User: An arginine sits in a helix near the start of my target, a peptidase S24/S26A/S26B/S26C domain-containing protein from Halioglobus. What suits a nanobody to this surface?

Target: MTSRAHIAEVLREGEALKLTVNGECMMPTLGPGSCITAQKANKYLPGDVLVFTTSHDSMLVHRLLGTLPGERLLCKADREPRPDALLPITRVVGRVIEIEGQPLRTQATKRLTCCLAFAWHLTRLATAKLVPRKTV

Starting nanobody: QVQLQESGGGLVQPGGSLRLSCAASGSISSFSDLGWYRQAPGKQRELVAAIIFKNMLYYADSVKGRFTISRDNAKNTVYLQMNSLKPEDTAVYYCTAYRESTKEEYWGQGTQVTVSS

Here is the predicted structure of the unmutated complex.
Amino acid sequence: MTSRAHIAEVLREGEALKLTVNGECMMPTLGPGSCITAQKANKYLPGDVLVFTTSHDSMLVHRLLGTLPGERLLCKADREPRPDALLPITRVVGRVIEIEGQPLRTQATKRLTCCLAFAWHLTRLATAKLVPRKTV
Amino acid sequence: QVQLQESGGGLVQPGGSLRLSCAASGSISSFSDLGWYRQAPGKQRELVAAIIFKNMLYYADSVKGRFTISRDNAKNTVYLQMNSLKPEDTAVYYCTAYRESTKEEYWGQGTQVTVSS
Repeated sequence: MTSRAHIAEVLREGEALKLTVNGECMMPTLGPGSCITAQKANKYLPGDVLVFTTSHDSMLVHRLLGTLPGERLLCKADREPRPDALLPITRVVGRVIEIEGQPLRTQATKRLTCCLAFAWHLTRLATAKLVPRKTV
Repeated sequence: QVQLQESGGGLVQPGGSLRLSCAASGSISSFSDLGWYRQAPGKQRELVAAIIFKNMLYYADSVKGRFTISRDNAKNTVYLQMNSLKPEDTAVYYCTAYRESTKEEYWGQGTQVTVSS
């Protein structure tokens, strides 16, 4: 038994995963020590908080701004001004559905803000070189 | 080849605290997962706490709020701070590390923690 396979088994609670966040980049929504529950979904919407893996074998929890053709996602940490590099949907573990045992309810105004941010960042991509930023 | 060695175990009264250390013979910054397991006599080994995917934390329900896992990459050491200890925490505690790039798993020899009056 590898420790990673066993860890994955222990983290799973039915179809969801429980994790503890260790960072401040999603404050005030998530702080260090926050226990979150993530669940894979058929579709992700602007404003969803996603858990995903990086090409450097780490895991991030950032907010979805929007989806591009080819099932690529543009995400951003709430506290960072710049979005992440484009994320293939295959790296998404799930969306955060609970924080500290309480359902995460993303307000419509936040989802609208994410849509506007997505549109703004698309404008910058269109006026700059088409060089997507890779995730860390 | 990396070697892991635990220390800091011992006898402590209920309600007391201990800090376990796990010294690695090489760099721990490349490990994807670092963790602590425990095994009580006659019981199966269980995962107590882990740092997974380099930066996410796991704690077993039985230790949440009482135990804290951490690491110091400069000292190549993983820690388990154990507070508010209970007799049911009595076990041999094992340090483990996993490197995704090589698919290699490492285990320490274990350190005994006994919580008894």

Model: The structures and binding effects here, however believable, are computed rather than measured. Numbering is sequential along each chain, following no antibody scheme. The starting nanobody has no reliable pose, so its contacts are unknown.

User: Suppose Asp33Glu in CDR1 were present, with Leu57Phe and Tyr59Leu in CDR2. Would this be a poorer binder?

Model: Yes, it is predicted to be poorer. The mutant also lacks a reliable pose, so contacts cannot explain why.

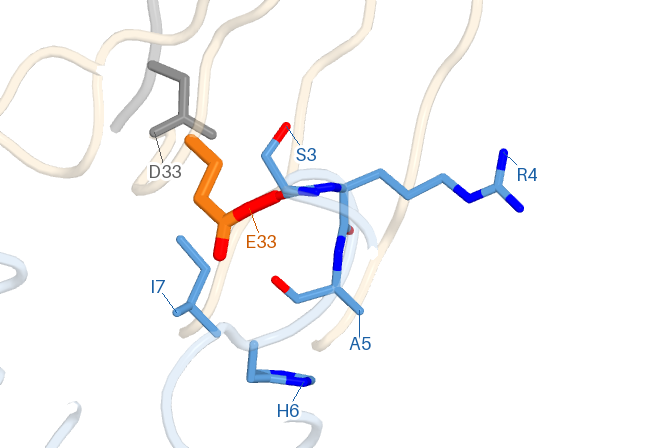
Asp33Glu is shown near target Arg4 and His6, with the old side chain gray, the new one orange and target residues blue. Only one of the repeated predictions is pictured each time, with dashes for its possible hydrogen bonds; some don't hold up in repeat predictions, and the text doesn't count them.

User: What would you expect from Phe31Leu in CDR1?

Model: Expect roughly unchanged binding. Leu31 makes no lasting contact with the target.

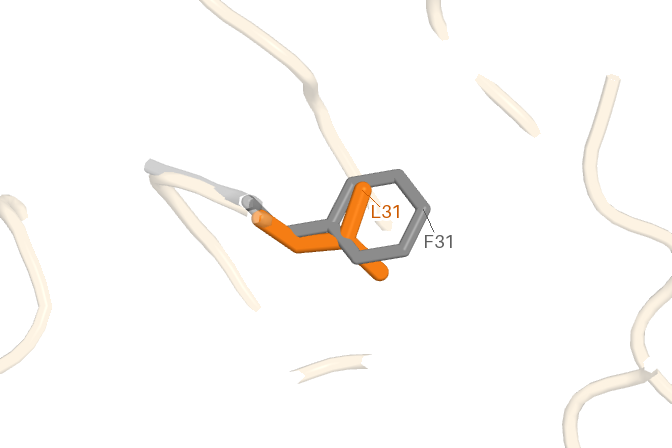
Phe31Leu is shown with no target residue close enough to draw.

User: Is binding diminished with Asp33Thr plus Phe53Leu in CDR2?

Model: Yes, predicted binding is diminished. The pose stays uncertain, and neither substitution can be singled out.

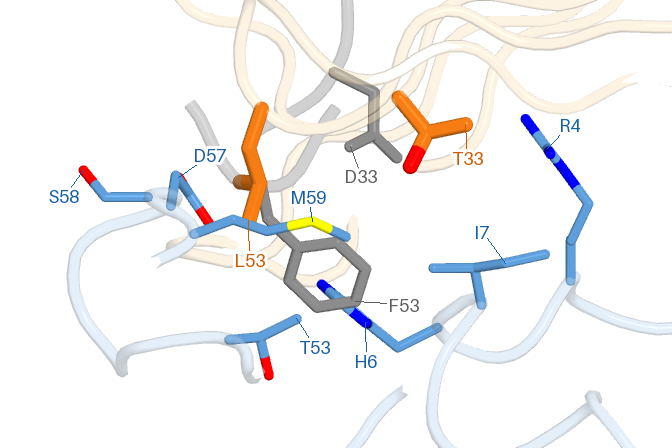
Phe53Leu and Asp33Thr appear with target Arg4, Ile7 and Met59.

User: Are Ser32Ala in CDR1 and Ala50Ser in CDR2 together favourable or unfavourable?

Model: Neither; they look neutral in the prediction, again without a settled pose. The starting nanobody remains the best design so far.

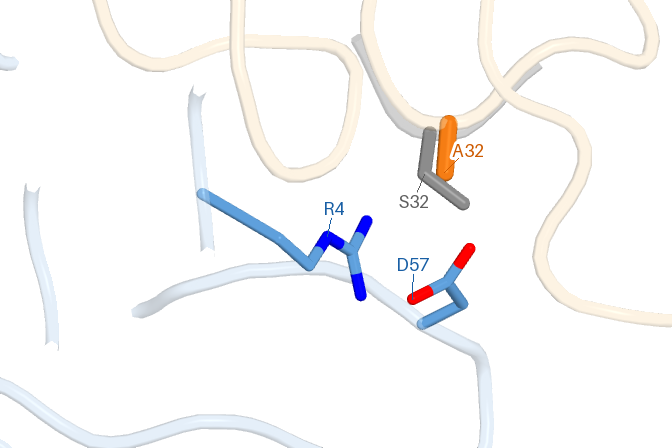
Ser32Ala appears with target Arg4 and Asp57.

User: Suppose CDR3 carried Thr96Ile, Glu100Asp and Glu105Phe. Would binding be poorer?

Model: Yes, poorer as modelled, with no dependable contacts to suggest a cause.

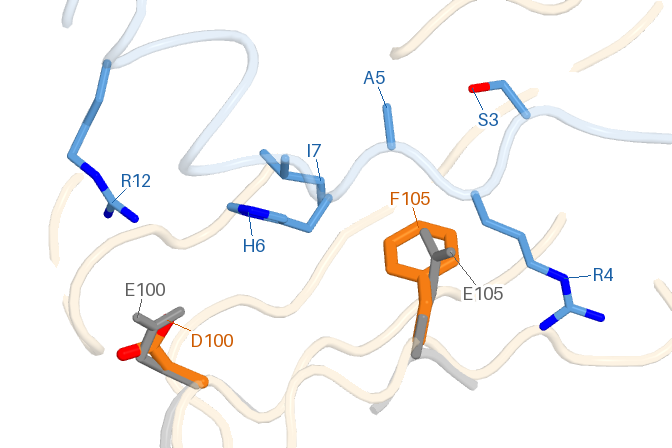
Glu105Phe and Glu100Asp appear near target Ser3 and Arg4, with the old binder laid onto the new pose.

User: What would you expect from Glu100Gln with Glu105Asp?

Model: Expect stronger binding, probably. A defined pose emerges: Gln100 hydrogen-bonds to target Arg4 and rests against target Asp57. Asp105 lies against target Thr2 and Ser3, hydrogen-bonding to that serine's side chain and backbone.

Removing a negative charge near target Asp57 may ease repulsion, and aspartate often suits the start of a helix, but the two effects cannot be separated. This becomes the best design so far.

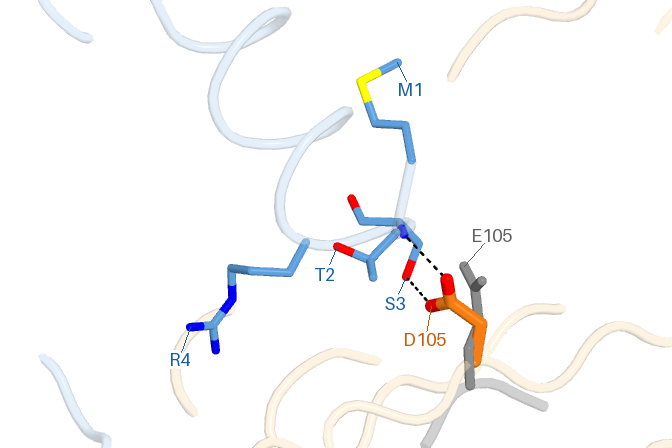
Glu105Asp appears with target Thr2, Ser3 and Arg4.

User: In that design, CDR3's Lys103 only grazes target Thr2. Is binding diminished in the Lys103Tyr mutant?

Model: Yes, computed binding is diminished, and the pose becomes uncertain. So faint a contact hardly explains the loss. Lysine stays.

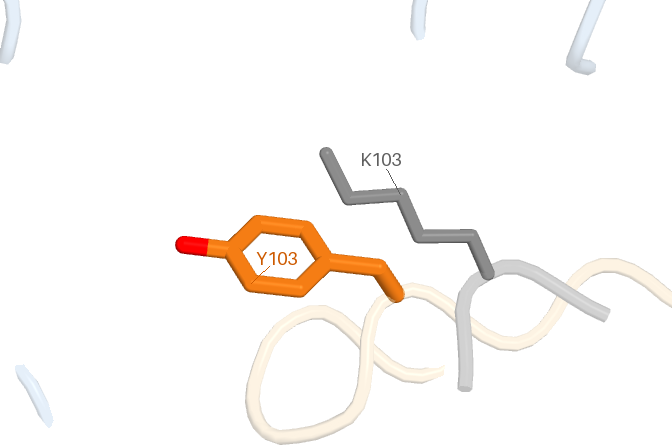
Lys103Tyr is shown with no target residue within drawing range.

User: Phe53 touches target Arg4, Thr53, Ser58 and Met59. Met56, also in CDR2, touches target Leu19, Val21 and Met59, while CDR3's Glu104 has no regular partner. Is combining Phe53Gly, Met56Phe and Glu104Gln favourable or unfavourable?

Model: Favourable, by prediction. Phe56 keeps methionine's partners and adds target Thr20, Leu60 and Val61. Gly53 and Asn55 form backbone-to-backbone hydrogen bonds with target Met59 and Asn22, respectively, while Gln104 remains unengaged. Binder Ser101 gains a hydrogen bond to target Asp57 as Ser32 loses one, and Gln100 loses its bond to target Arg4.

The ring plausibly covers the hydrophobic strands better while glycine lets the backbones approach, though no substitution earns the credit alone. All three enter the best design so far.

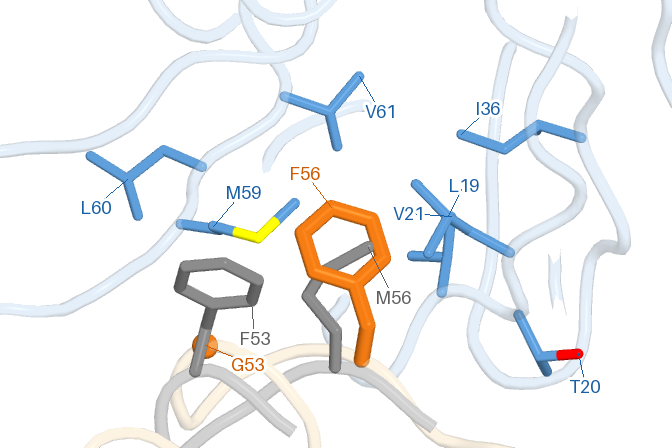
Met56Phe and Phe53Gly appear with target Leu19, Val21, Met59 and Val61.

User: Gly53 has just that backbone bond to target Met59. Suppose Gly53Ser were present. Would the binder be poorer?

Model: No, it is predicted to be about as good. Ser53 keeps the bond, touches target Ser58 and Met59, and hydrogen-bonds to target Arg4, but Phe56 loses touch with target Thr20. Gains and losses may cancel. Glycine stays.

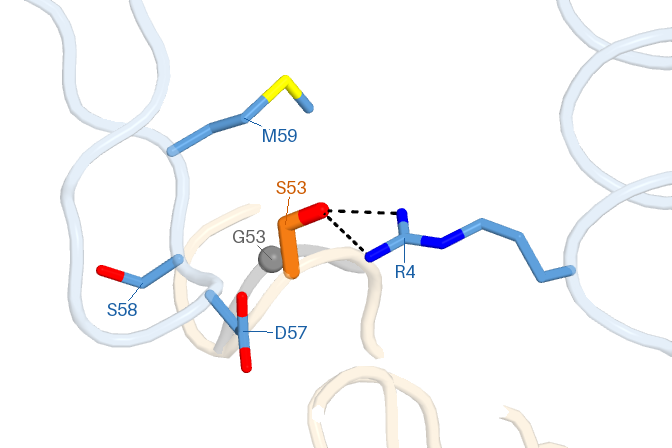
Gly53Ser appears with target Arg4, Ser58 and Met59.

User: Phe56 spans target Leu19 to Val21 and Met59 to Val61. What would you expect from Phe56Thr?

Model: Expect weaker binding, likely. Thr56 reaches only target Leu17 and Leu19. Gln100 regains its bond to target Arg4, but the backbone pairings of Gly53 and Asn55 disappear. Threonine is probably too small to anchor the loop across both strands.

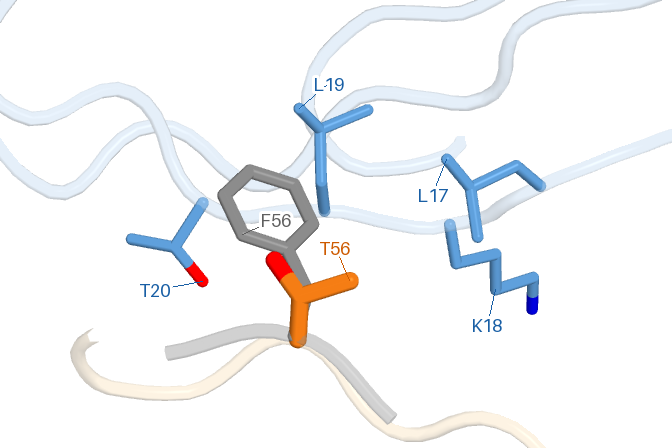
Phe56Thr appears near target Leu17 and Leu19, with the old binder laid onto the new pose.

User: Beside Phe56, Leu57 touches target Thr20 and Asn22 and pairs backbones with Thr20. Is binding diminished with Gly53Leu, Phe56His and Leu57Tyr?

Model: Yes, greatly diminished in the prediction, with no trustworthy pose left. Crowding in the loop or a more polar ring on the hydrophobic patch could contribute.

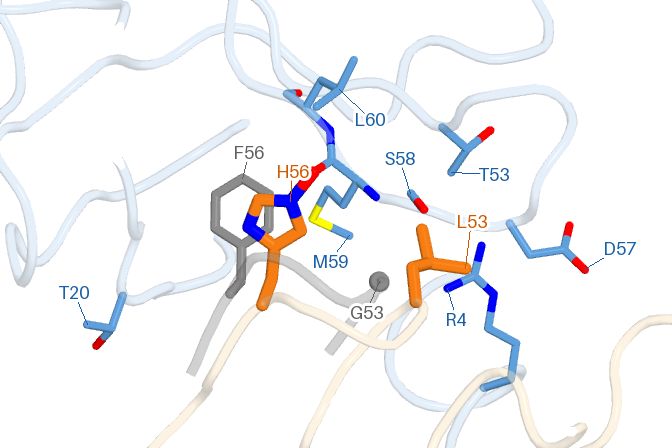
Phe56His and Gly53Leu appear with target Thr20, Met59 and Leu60.

User: Is Phe56Gln alone, at that same patch, favourable or unfavourable?

Model: Strongly unfavourable, as computed, and the pose is no longer defined. Glutamine's polar amide presumably cannot replace a broad nonpolar face against leucine, valine and methionine.

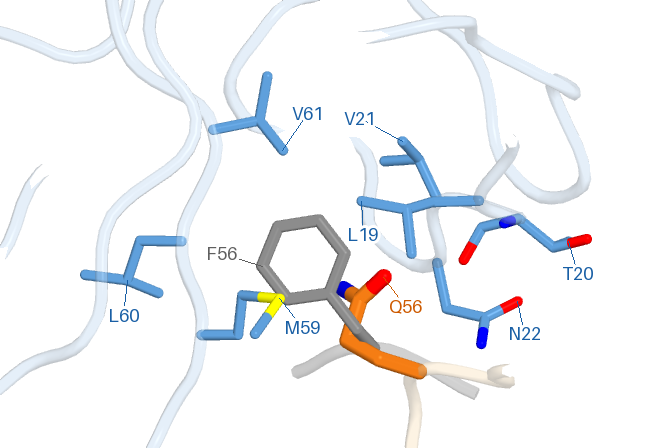
Phe56Gln appears with target Leu19, Val21 and Met59.

User: Asn55 hydrogen-bonds to the backbones of target Asn22 and Met59. Suppose Asn55Gln came with Gly53Asp and Phe56Leu. Would the binder be poorer?

Model: Yes, it is predicted to be far poorer. Asp53 forms a salt bridge with target Arg4 and bonds to target Met59's backbone, but Leu56 touches only target Leu17, Leu19 and Met59. Gln55 takes over Leu57's backbone bond to target Thr20. This suggests the loop slips along the strand, at a cost the salt bridge cannot repay.

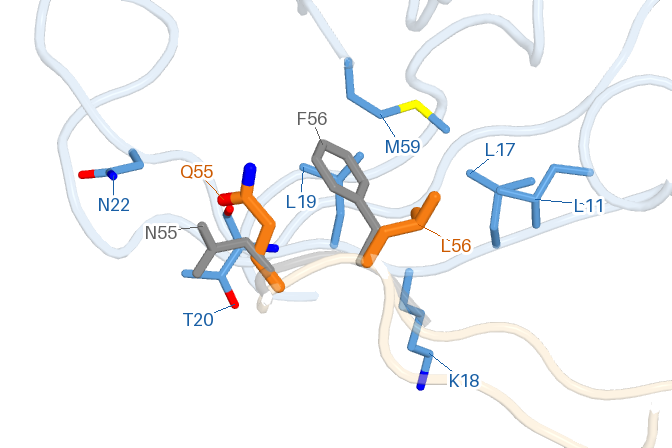
Phe56Leu and Asn55Gln appear near target Leu19, Thr20 and Met59, with the old binder laid onto the new pose.

User: Ser32 touches target Asp57, Asp33 forms a salt bridge with target Arg4, and CDR3's Tyr98 lies against target Thr2 and Arg4. What would you expect from Ser32Leu, Asp33Ala and Tyr98Trp?

Model: Expect roughly unchanged binding. The pose shifts, with Leu32 meeting target Thr53, Asp57 and Ser58, Ala33 meeting target Ile7, and Trp98 meeting target Ala8. New packing may offset losing the salt bridge and two hydrogen bonds to target Met59. The mutant is not carried forward.

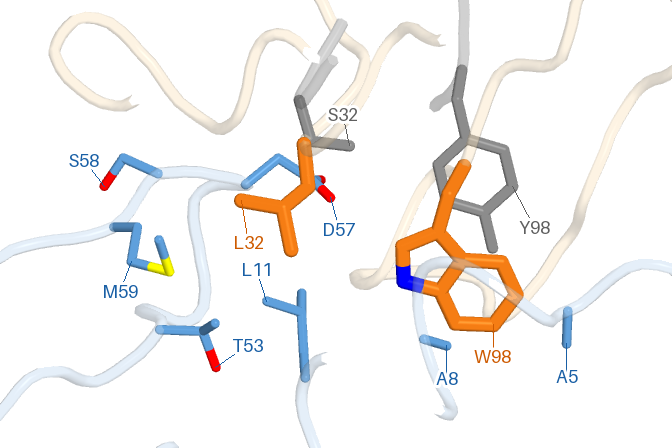
Ser32Leu and Tyr98Trp appear with target Ala8, Thr53 and Asp57.

User: Gln100 currently just rests against target Asp57. Is binding diminished in the Gln100Leu mutant?

Model: No; predicted binding is enhanced. Leu100 nestles against target Thr53 while its backbone hydrogen-bonds to target Asp57. Leucine may suit threonine's methyl group better than an amide that has lost its hydrogen bond. This becomes the best design so far.

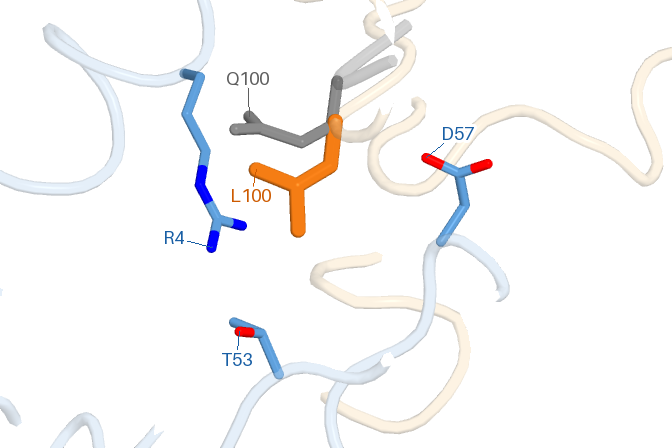
Gln100Leu appears with target Arg4, Thr53 and Asp57.

User: Ser32 still touches target Asp57, Gly53 bonds to target Met59, and Asp105 holds target Thr2 and Ser3. Are Ser32Thr, Gly53Arg and Asp105Ser together favourable or unfavourable?

Model: Strongly unfavourable in the model, with no reliable pose. Arginine might crowd the strand or repel target Arg4, and serine might hold the helix start less well, but the causes are entangled.

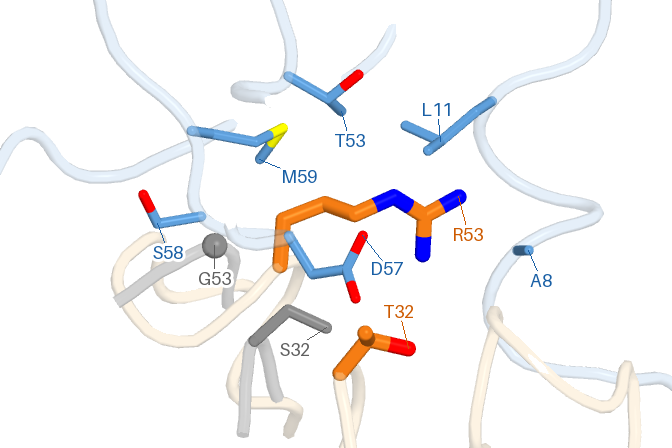
Gly53Arg and Ser32Thr appear with target Asp57, Ser58 and Met59.

User: Which design is best overall?

Model: The one carrying Phe53Gly, Met56Phe, Glu100Leu, Glu104Gln and Glu105Asp. It has a confidently modelled interface and is predicted to bind far better than the start.

Final design: QVQLQESGGGLVQPGGSLRLSCAASGSISSFSDLGWYRQAPGKQRELVAAIIGKNFLYYADSVKGRFTISRDNAKNTVYLQMNSLKPEDTAVYYCTAYRLSTKQDYWGQGTQVTVSS

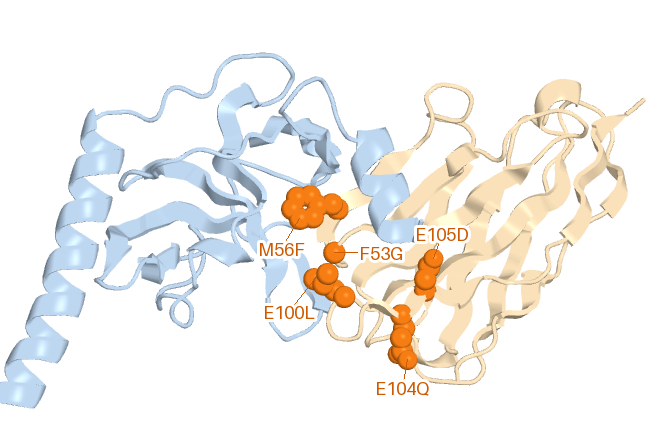
The whole final complex shows the target pale blue, the binder pale orange and side chains that differ from the start as orange spheres.

User: What does this target want from a binder?

Model: Most clearly, the predictions favour a large nonpolar ring at binder position 56, covering target Leu19, Val21, Met59 and Val61. Around it, Gly53, Asn55 and Leu57 pair backbones with target Met59, Asn22 and Thr20. Glycine or serine suits position 53.

In CDR3, they favour leucine at 100 against target Thr53. Asp105 at target Ser3 also looks useful, though it is never varied alone. Binder Tyr37, Leu47, Ile52 and Tyr58 line the target's helix, and Asp33 pairs with target Arg4, a salt bridge that appears replaceable.

The predictions argue against small or polar side chains at 56, tyrosine at 103 and, judging only from combined substitutions, bulk or charge at 53.